Q: Which surface of the target does this minibinder cover? The target is a DUF385 domain-containing protein from Actinomycetes, and the binder has 67 residues.

Target sequence: MSESTNPAVTRTHPPDLLMKLVNPVMKAFLRRGKGGPSEALMLLRFTGRQSGRQFEIPVAQQRIGDRLWVFTNSGWRANLRGGADVEVTLRGERLPMRALLDEDPASVAVKYRSMIEKVGVKNARRLGITVNVDRVPTLEELEEAVRQYGLSIVYLDPRG

Starting binder: MSVKYLKEIMLKMARENGLADVVGMLKASAESLHRNGDVNDRFYESVKQSVYELKTFLERELAKEAQ

Folding the sequences together gives this model.
Amino acid sequence: MSESTNPAVTRTHPPDLLMKLVNPVMKAFLRRGKGGPSEALMLLRFTGRQSGRQFEIPVAQQRIGDRLWVFTNSGWRANLRGGADVEVTLRGERLPMRALLDEDPASVAVKYRSMIEKVGVKNARRLGITVNVDRVPTLEELEEAVRQYGLSIVYLDPRG
Amino acid sequence: MSVKYLKEIMLKMARENGLADVVGMLKASAESLHRNGDVNDRFYESVKQSVYELKTFLERELAKEAQ
């Protein structure tokens, strides 16, 4: 009982069933482009490589410089490996974009840390992680989390 | 996103559009999952429980705001 085993960074994610239930509701509001959800979320639309089906996923908006970033470890990201043309619905506007997937632990850890510094330790939940220390995690702590949880970043650039 | 952040977004939707409308949309989503075969009867009971739990959470939070 005496030793702490809490890692500095852990992953948090709603259960898949909960996401299936609420996603159609969130998608309806995001397509309209009005209200609080459109201030924080956007729709990412892409083709499933195995199925050929179109998928639409609500994701958090993170604008860094000229790019939009999506922080994720979800299985759907496999459809973006090697790059993919996608569409983003941002505040009701449908934007053609190019997606690039970054899975390198050092690169991803640096960017998670930068974002945590920007939004604050408690707001790291927007990135799908919980920071369990009262400080910004070190790069080593974040690299461990990246490797353990498969954290990654999708970079989105305009296609036109 | 975390469960807590998802709940914050759902609360904003209920505040802006009315609780009954958001709950109605959640119920319709649940029925669609079942009708389309995305969940079987056993999982459908769990989905209905999730709708109930979300409804209860939203009611409680909106009641706090009315105080």

A: It covers a largely hydrophobic helical face formed by target L17, L18, L21, V22, V25, M26 and F29. Binder helix 1 also reaches target P14, G35 to P37, L41, R125 and R126, while helices 2 and 3 gather around target L21. Every structure and outcome here reflects how a prediction model sees the interface, with nothing measured in a lab.

Q: Each round is compared with the parent, the best binder so far. What does I9R do?

A: Predicted binding is much weaker. In the parent, I9 on helix 1 rests against target L41; with arginine, the binder cannot be placed reliably. A long, charged side chain probably suits that nonpolar contact poorly.

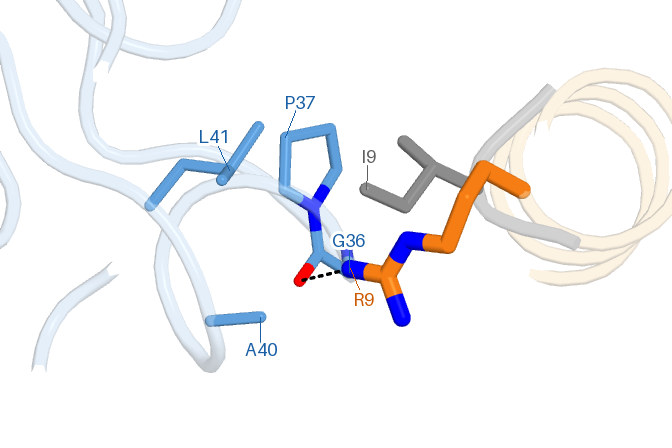
I9R is shown near target P37, A40 and L41, with the old side chain gray, the new one orange and target residues blue. These views use one predicted model apiece and draw its polar contacts as dashes; the discussion ignores those that don't recur across predictions.

Q: And M1H, at the binder's N-terminus?

A: The predicted effect is strongly negative. M1 only grazes the target, including P14, L41 and R125, yet the histidine variant has no dependable pose. Such light contacts don't explain so large a loss.

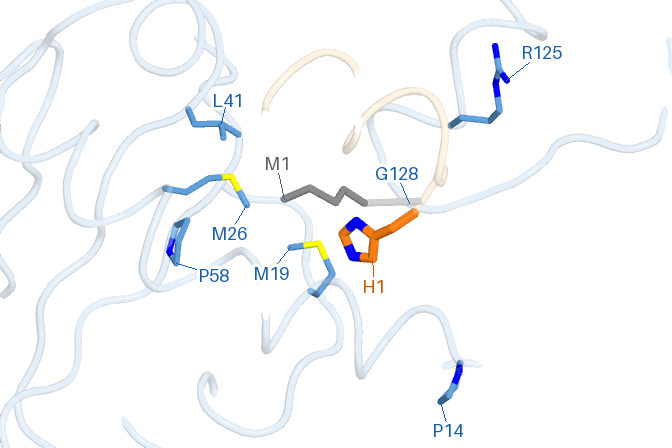
M1H is shown with target P14, M26, L41 and R125.

Q: What about L6V in helix 1?

A: Predicted binding is essentially unchanged, so the parent stays. L6 nestles among target P14, L18, V22 and M26, whereas valine touches target M19 instead. A somewhat smaller hydrophobic residue seems tolerable here.

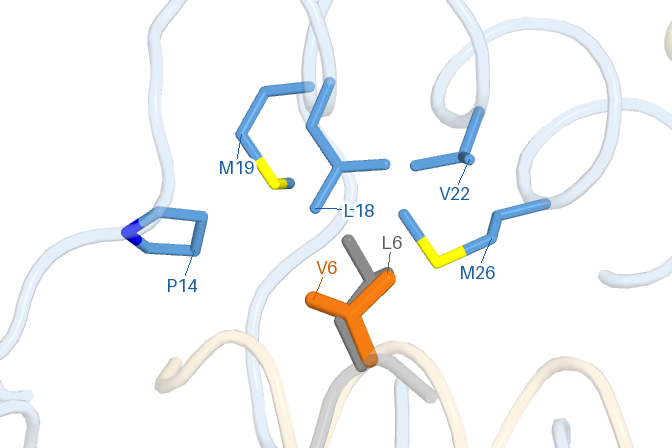
L6V is shown among target P14, L18, M19, V22 and M26.

Q: And a larger residue there, L6W?

A: Predicted binding is sharply reduced. Leucine's contacts give way to an uncertain placement, which suggests that the space beside target L18 and V22 cannot hold tryptophan's broad, rigid rings.

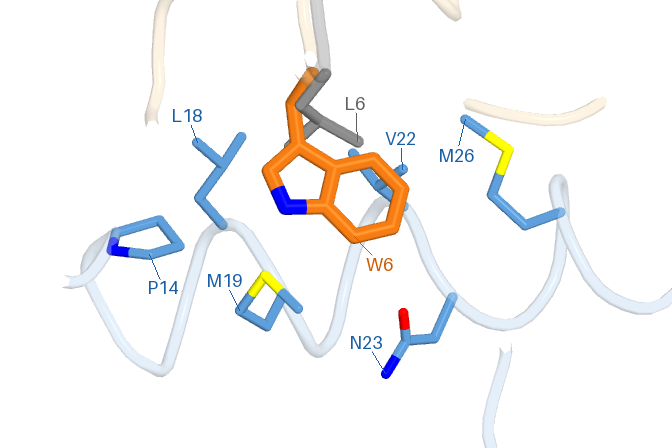
L6W is shown with target P14, L18, V22 and M26.

Q: How does Y5V fare?

A: Predicted binding is weaker. Y5, on helix 1, lies against target R126, and the valine variant has no clear pose. An aromatic ring offers arginine a flat surface that valine presumably cannot replace.

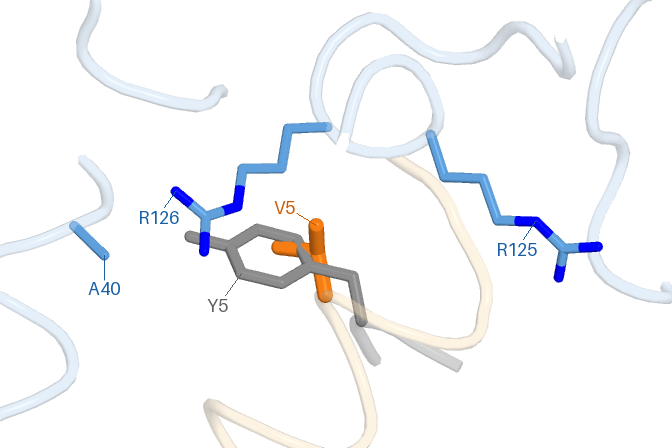
Y5V is shown beside target A40, R125 and R126.

Q: What happens with M10F?

A: Predicted binding is improved, and this becomes the parent. From helix 1, methionine touches target V22, while phenylalanine reaches target V25 and M26 too, probably covering the hydrophobic face more fully. Elsewhere, binder V47 gains contact with target L21, while binder K4 and S29 lose their packing against target R125 and L21, respectively.

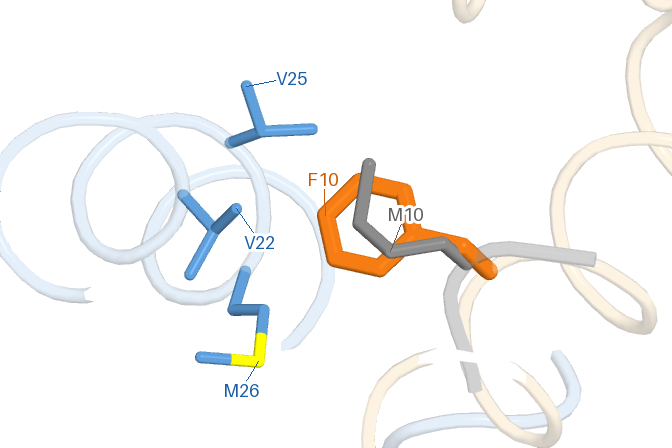
M10F is shown against target V22, V25 and M26.

Q: What about K4I together with S29D?

A: The pair has a large negative predicted effect. In the parent, K4 on helix 1 skims target R125, and S29 on helix 2 hydrogen-bonds to the backbone of target L21. The variant's placement is unresolved. Charged aspartate cannot donate a hydrogen bond as serine can, which may matter, but neither change is isolated.

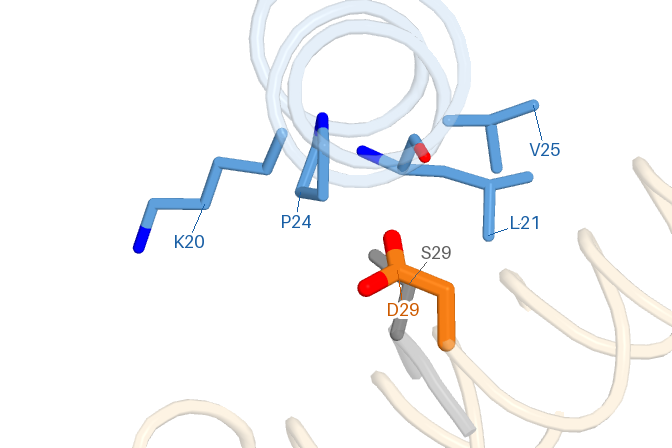
S29D is shown near target K20, L21, P24 and V25.

Q: And M13V with E16Q?

A: Predicted binding is reduced. Both helix 1 positions keep their partners: residue 13 meets target F29 and P37, while residue 16 touches target G35 and hydrogen-bonds to the backbone of target G36. Binder D21 even gains a salt bridge to target R32, and binder S29 packs against target L21 again. The contacts don't account for the loss.

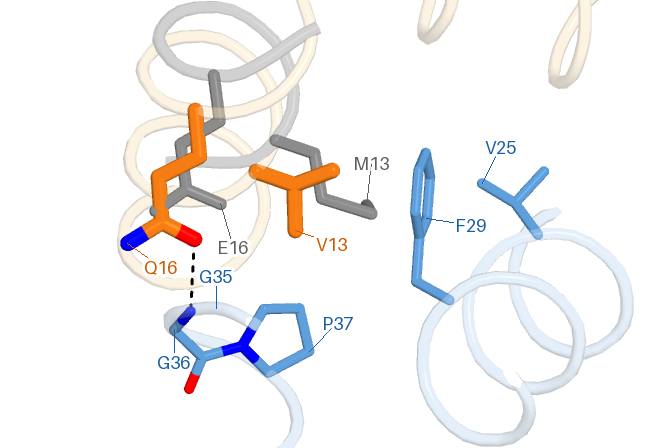
M13V and E16Q are shown with target F29, G35, G36 and P37.

Q: How do L6M and M13R do together?

A: They make predicted binding far weaker. The parent's L6 sits in its hydrophobic cluster and its M13 against target F29 and P37, but no reliable arrangement emerges for the variant. Charge at position 13 is a plausible cause, though L6M may contribute.

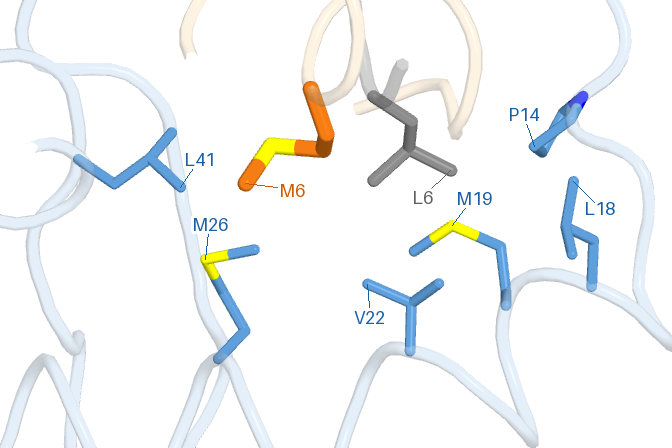
L6M is shown among target P14, L18, V22 and M26.

Q: What does S29Y do?

A: Predicted binding falls steeply. Serine's hydrogen bond holds it close to the backbone of target L21, where tyrosine may simply lack room. The variant cannot be positioned with confidence.

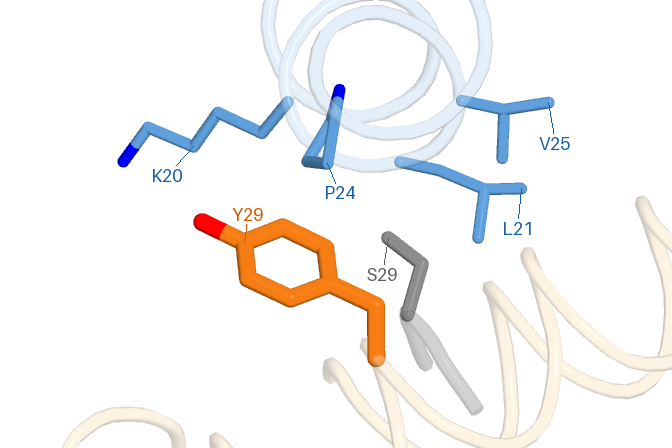
S29Y, laid onto the parent's pose, is shown with target K20, L21, P24 and V25.

Q: And D21K, in helix 2?

A: Predicted binding is much stronger, so D21K joins M10F in the parent. Aspartate has no steady target contact, and lysine sits near target R32, a like charge that would ordinarily repel it. Binder M13 gains packing with target M26 and binder S29 with target L21, while binder K12 loses a salt bridge to target E39. The benefit may be indirect; lysine's own surroundings don't explain it.

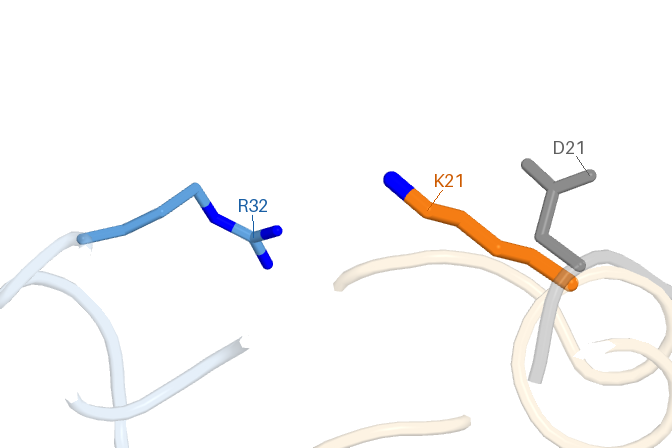
D21K is shown beside target R32.

Q: What comes of L26D?

A: The predicted effect is heavily negative. L26 on helix 2 lies against target L21 and V25, and with aspartate the pose is uncertain. Burying a carboxylate against those nonpolar side chains is likely costly.

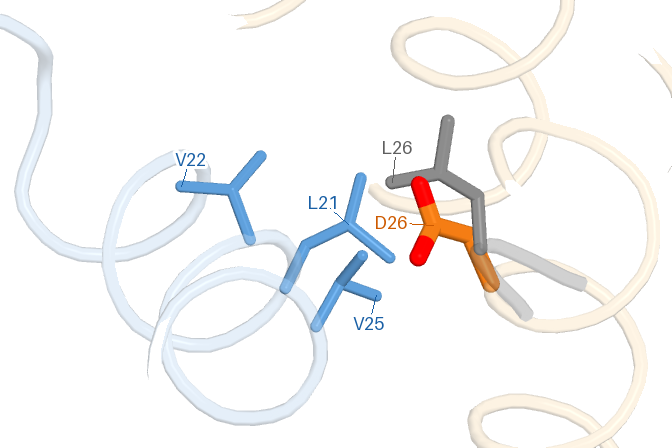
L26D, laid onto the parent's pose, is shown with target L21, V22 and V25.

Q: And next door, M25I?

A: Predicted binding is greatly reduced. Binder M25 spans target V25 and F29, whereas isoleucine yields no trustworthy placement. Both are hydrophobic, so methionine's reach and flexibility probably matter.

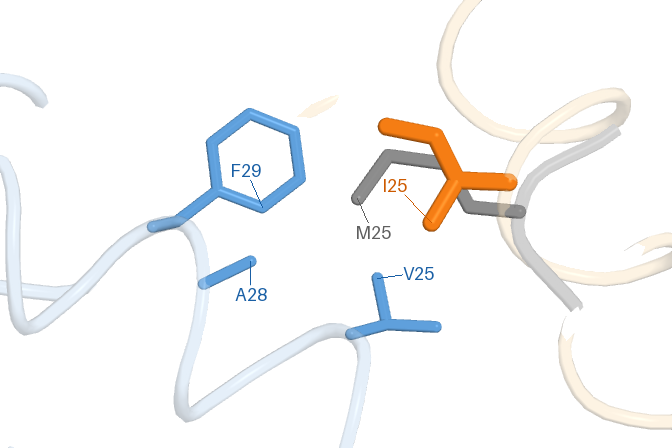
M25I is shown against target V25, A28 and F29.

Q: What about L6A plus V47A?

A: Predicted binding is far weaker. Binder L6 contacts target P14, L18, V22 and M26, and V47 on helix 3 contacts target L17 and L21. With both trimmed, no clear pose remains. Lost hydrophobic packing is a likely reason, but each change's share is unknown.

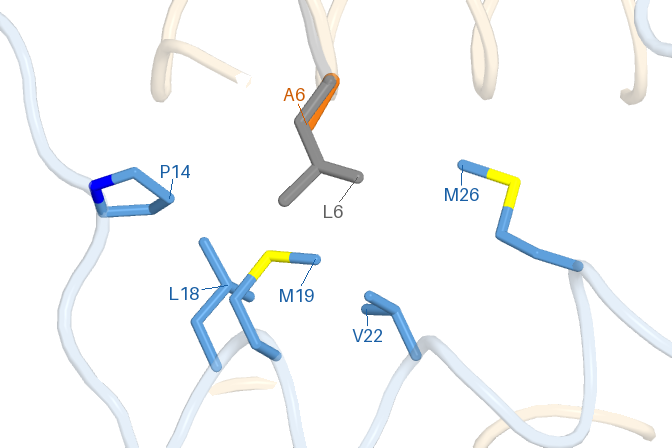
L6A is shown among target P14, L18, V22 and M26.

Q: How does Y5R compare with the parent?

A: Its predicted effect is negative. Where tyrosine lies against target R126, arginine hardly reaches it, perhaps because like charges repel. Binder E8 loses a salt bridge to target R125, and binder M13 and S29 lose packing with target M26 and L21, although binder K12 regains its bridge to target E39. As with Y5V, the missing ring may be what counts.

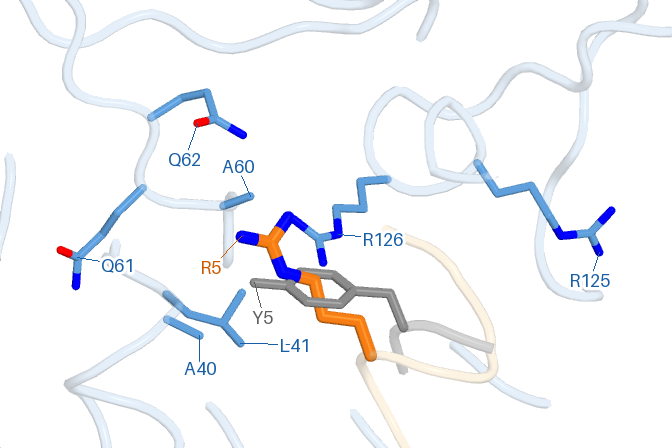
Y5R is shown near target A40, L41, R125 and R126.

Q: And L6S with E16D?

A: Together they reduce predicted binding severely, leaving the placement in doubt. Serine puts a small polar group where L6 meets hydrophobic target residues, and aspartate shortens the side chain that reaches the backbone of target G36. Either could be responsible.

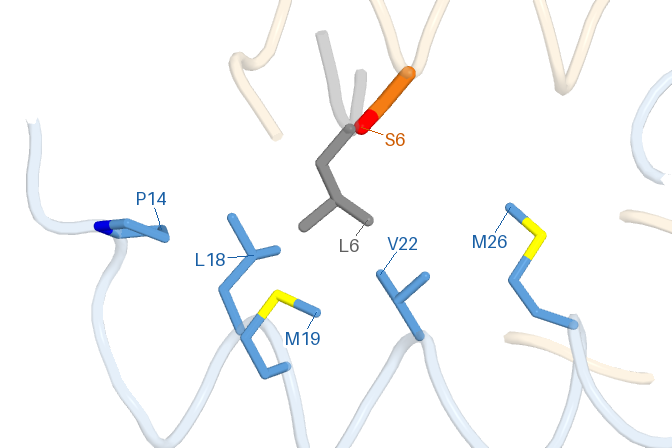
L6S is shown with target P14, L18, V22 and M26.

Q: What does M25V give?

A: Much weaker predicted binding. Methionine's contacts with target V25 and F29 give way to an unsettled pose. Valine, like isoleucine, branches near the backbone, supporting the idea that this position needs a longer, more flexible chain.

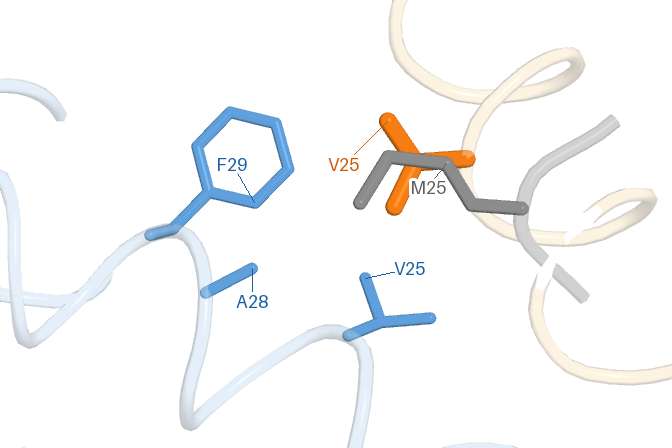
M25V is shown against target V25, A28 and F29.

Q: What about K4E with K12M?

A: The predicted effect is strongly positive, and both helix 1 changes are kept. K12 touches target G36, while methionine extends to target P37 as well. K4 rests against target R125 in this parent, whereas glutamate only brushes it. Added nonpolar contact and less positive charge near the target's arginines could both help, but neither change is tested alone.

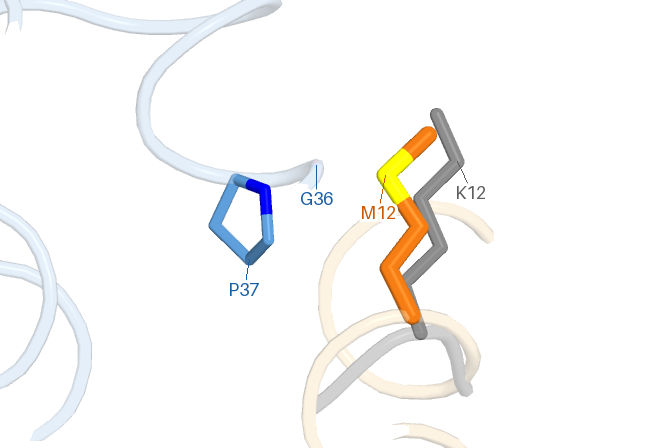
K12M is shown beside target G36 and P37.

Q: Which design ranks best overall?

A: The one carrying K4E, M10F, K12M and D21K. Its predicted binding is far stronger than the starting binder's, and its interface is modelled with confidence.

Its sequence: MSVEYLKEIFLMMARENGLAKVVGMLKASAESLHRNGDVNDRFYESVKQSVYELKTFLERELAKEAQ

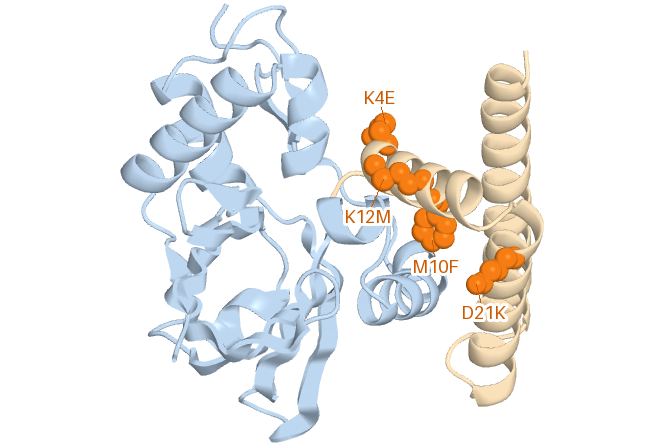
The whole final complex is shown with the target pale blue, the binder pale orange and side chains that differ from the start as orange spheres.

Q: So what does this target want from a binder?

A: The predictions favor well-fitted hydrophobic side chains along its helical face: binder F10 over target V22, V25 and M26, leucine or valine at binder position 6, and methionine at 25 against target V25 and F29. Binder I9, M13, L26 and V47 extend that surface. Around it, they favor aromatic Y5 against target R126 and small S29 at the backbone of target L21, with binder E16 and E8 adding polar links to target G36 and R125. They also favor binder E4 and M12 as a pair, and K21 for reasons that remain unclear.

They disfavor charge at binder positions 9 and 26, bulky rings at 6 and 29, isoleucine or valine at 25, histidine at 1, and loss of the ring at 5.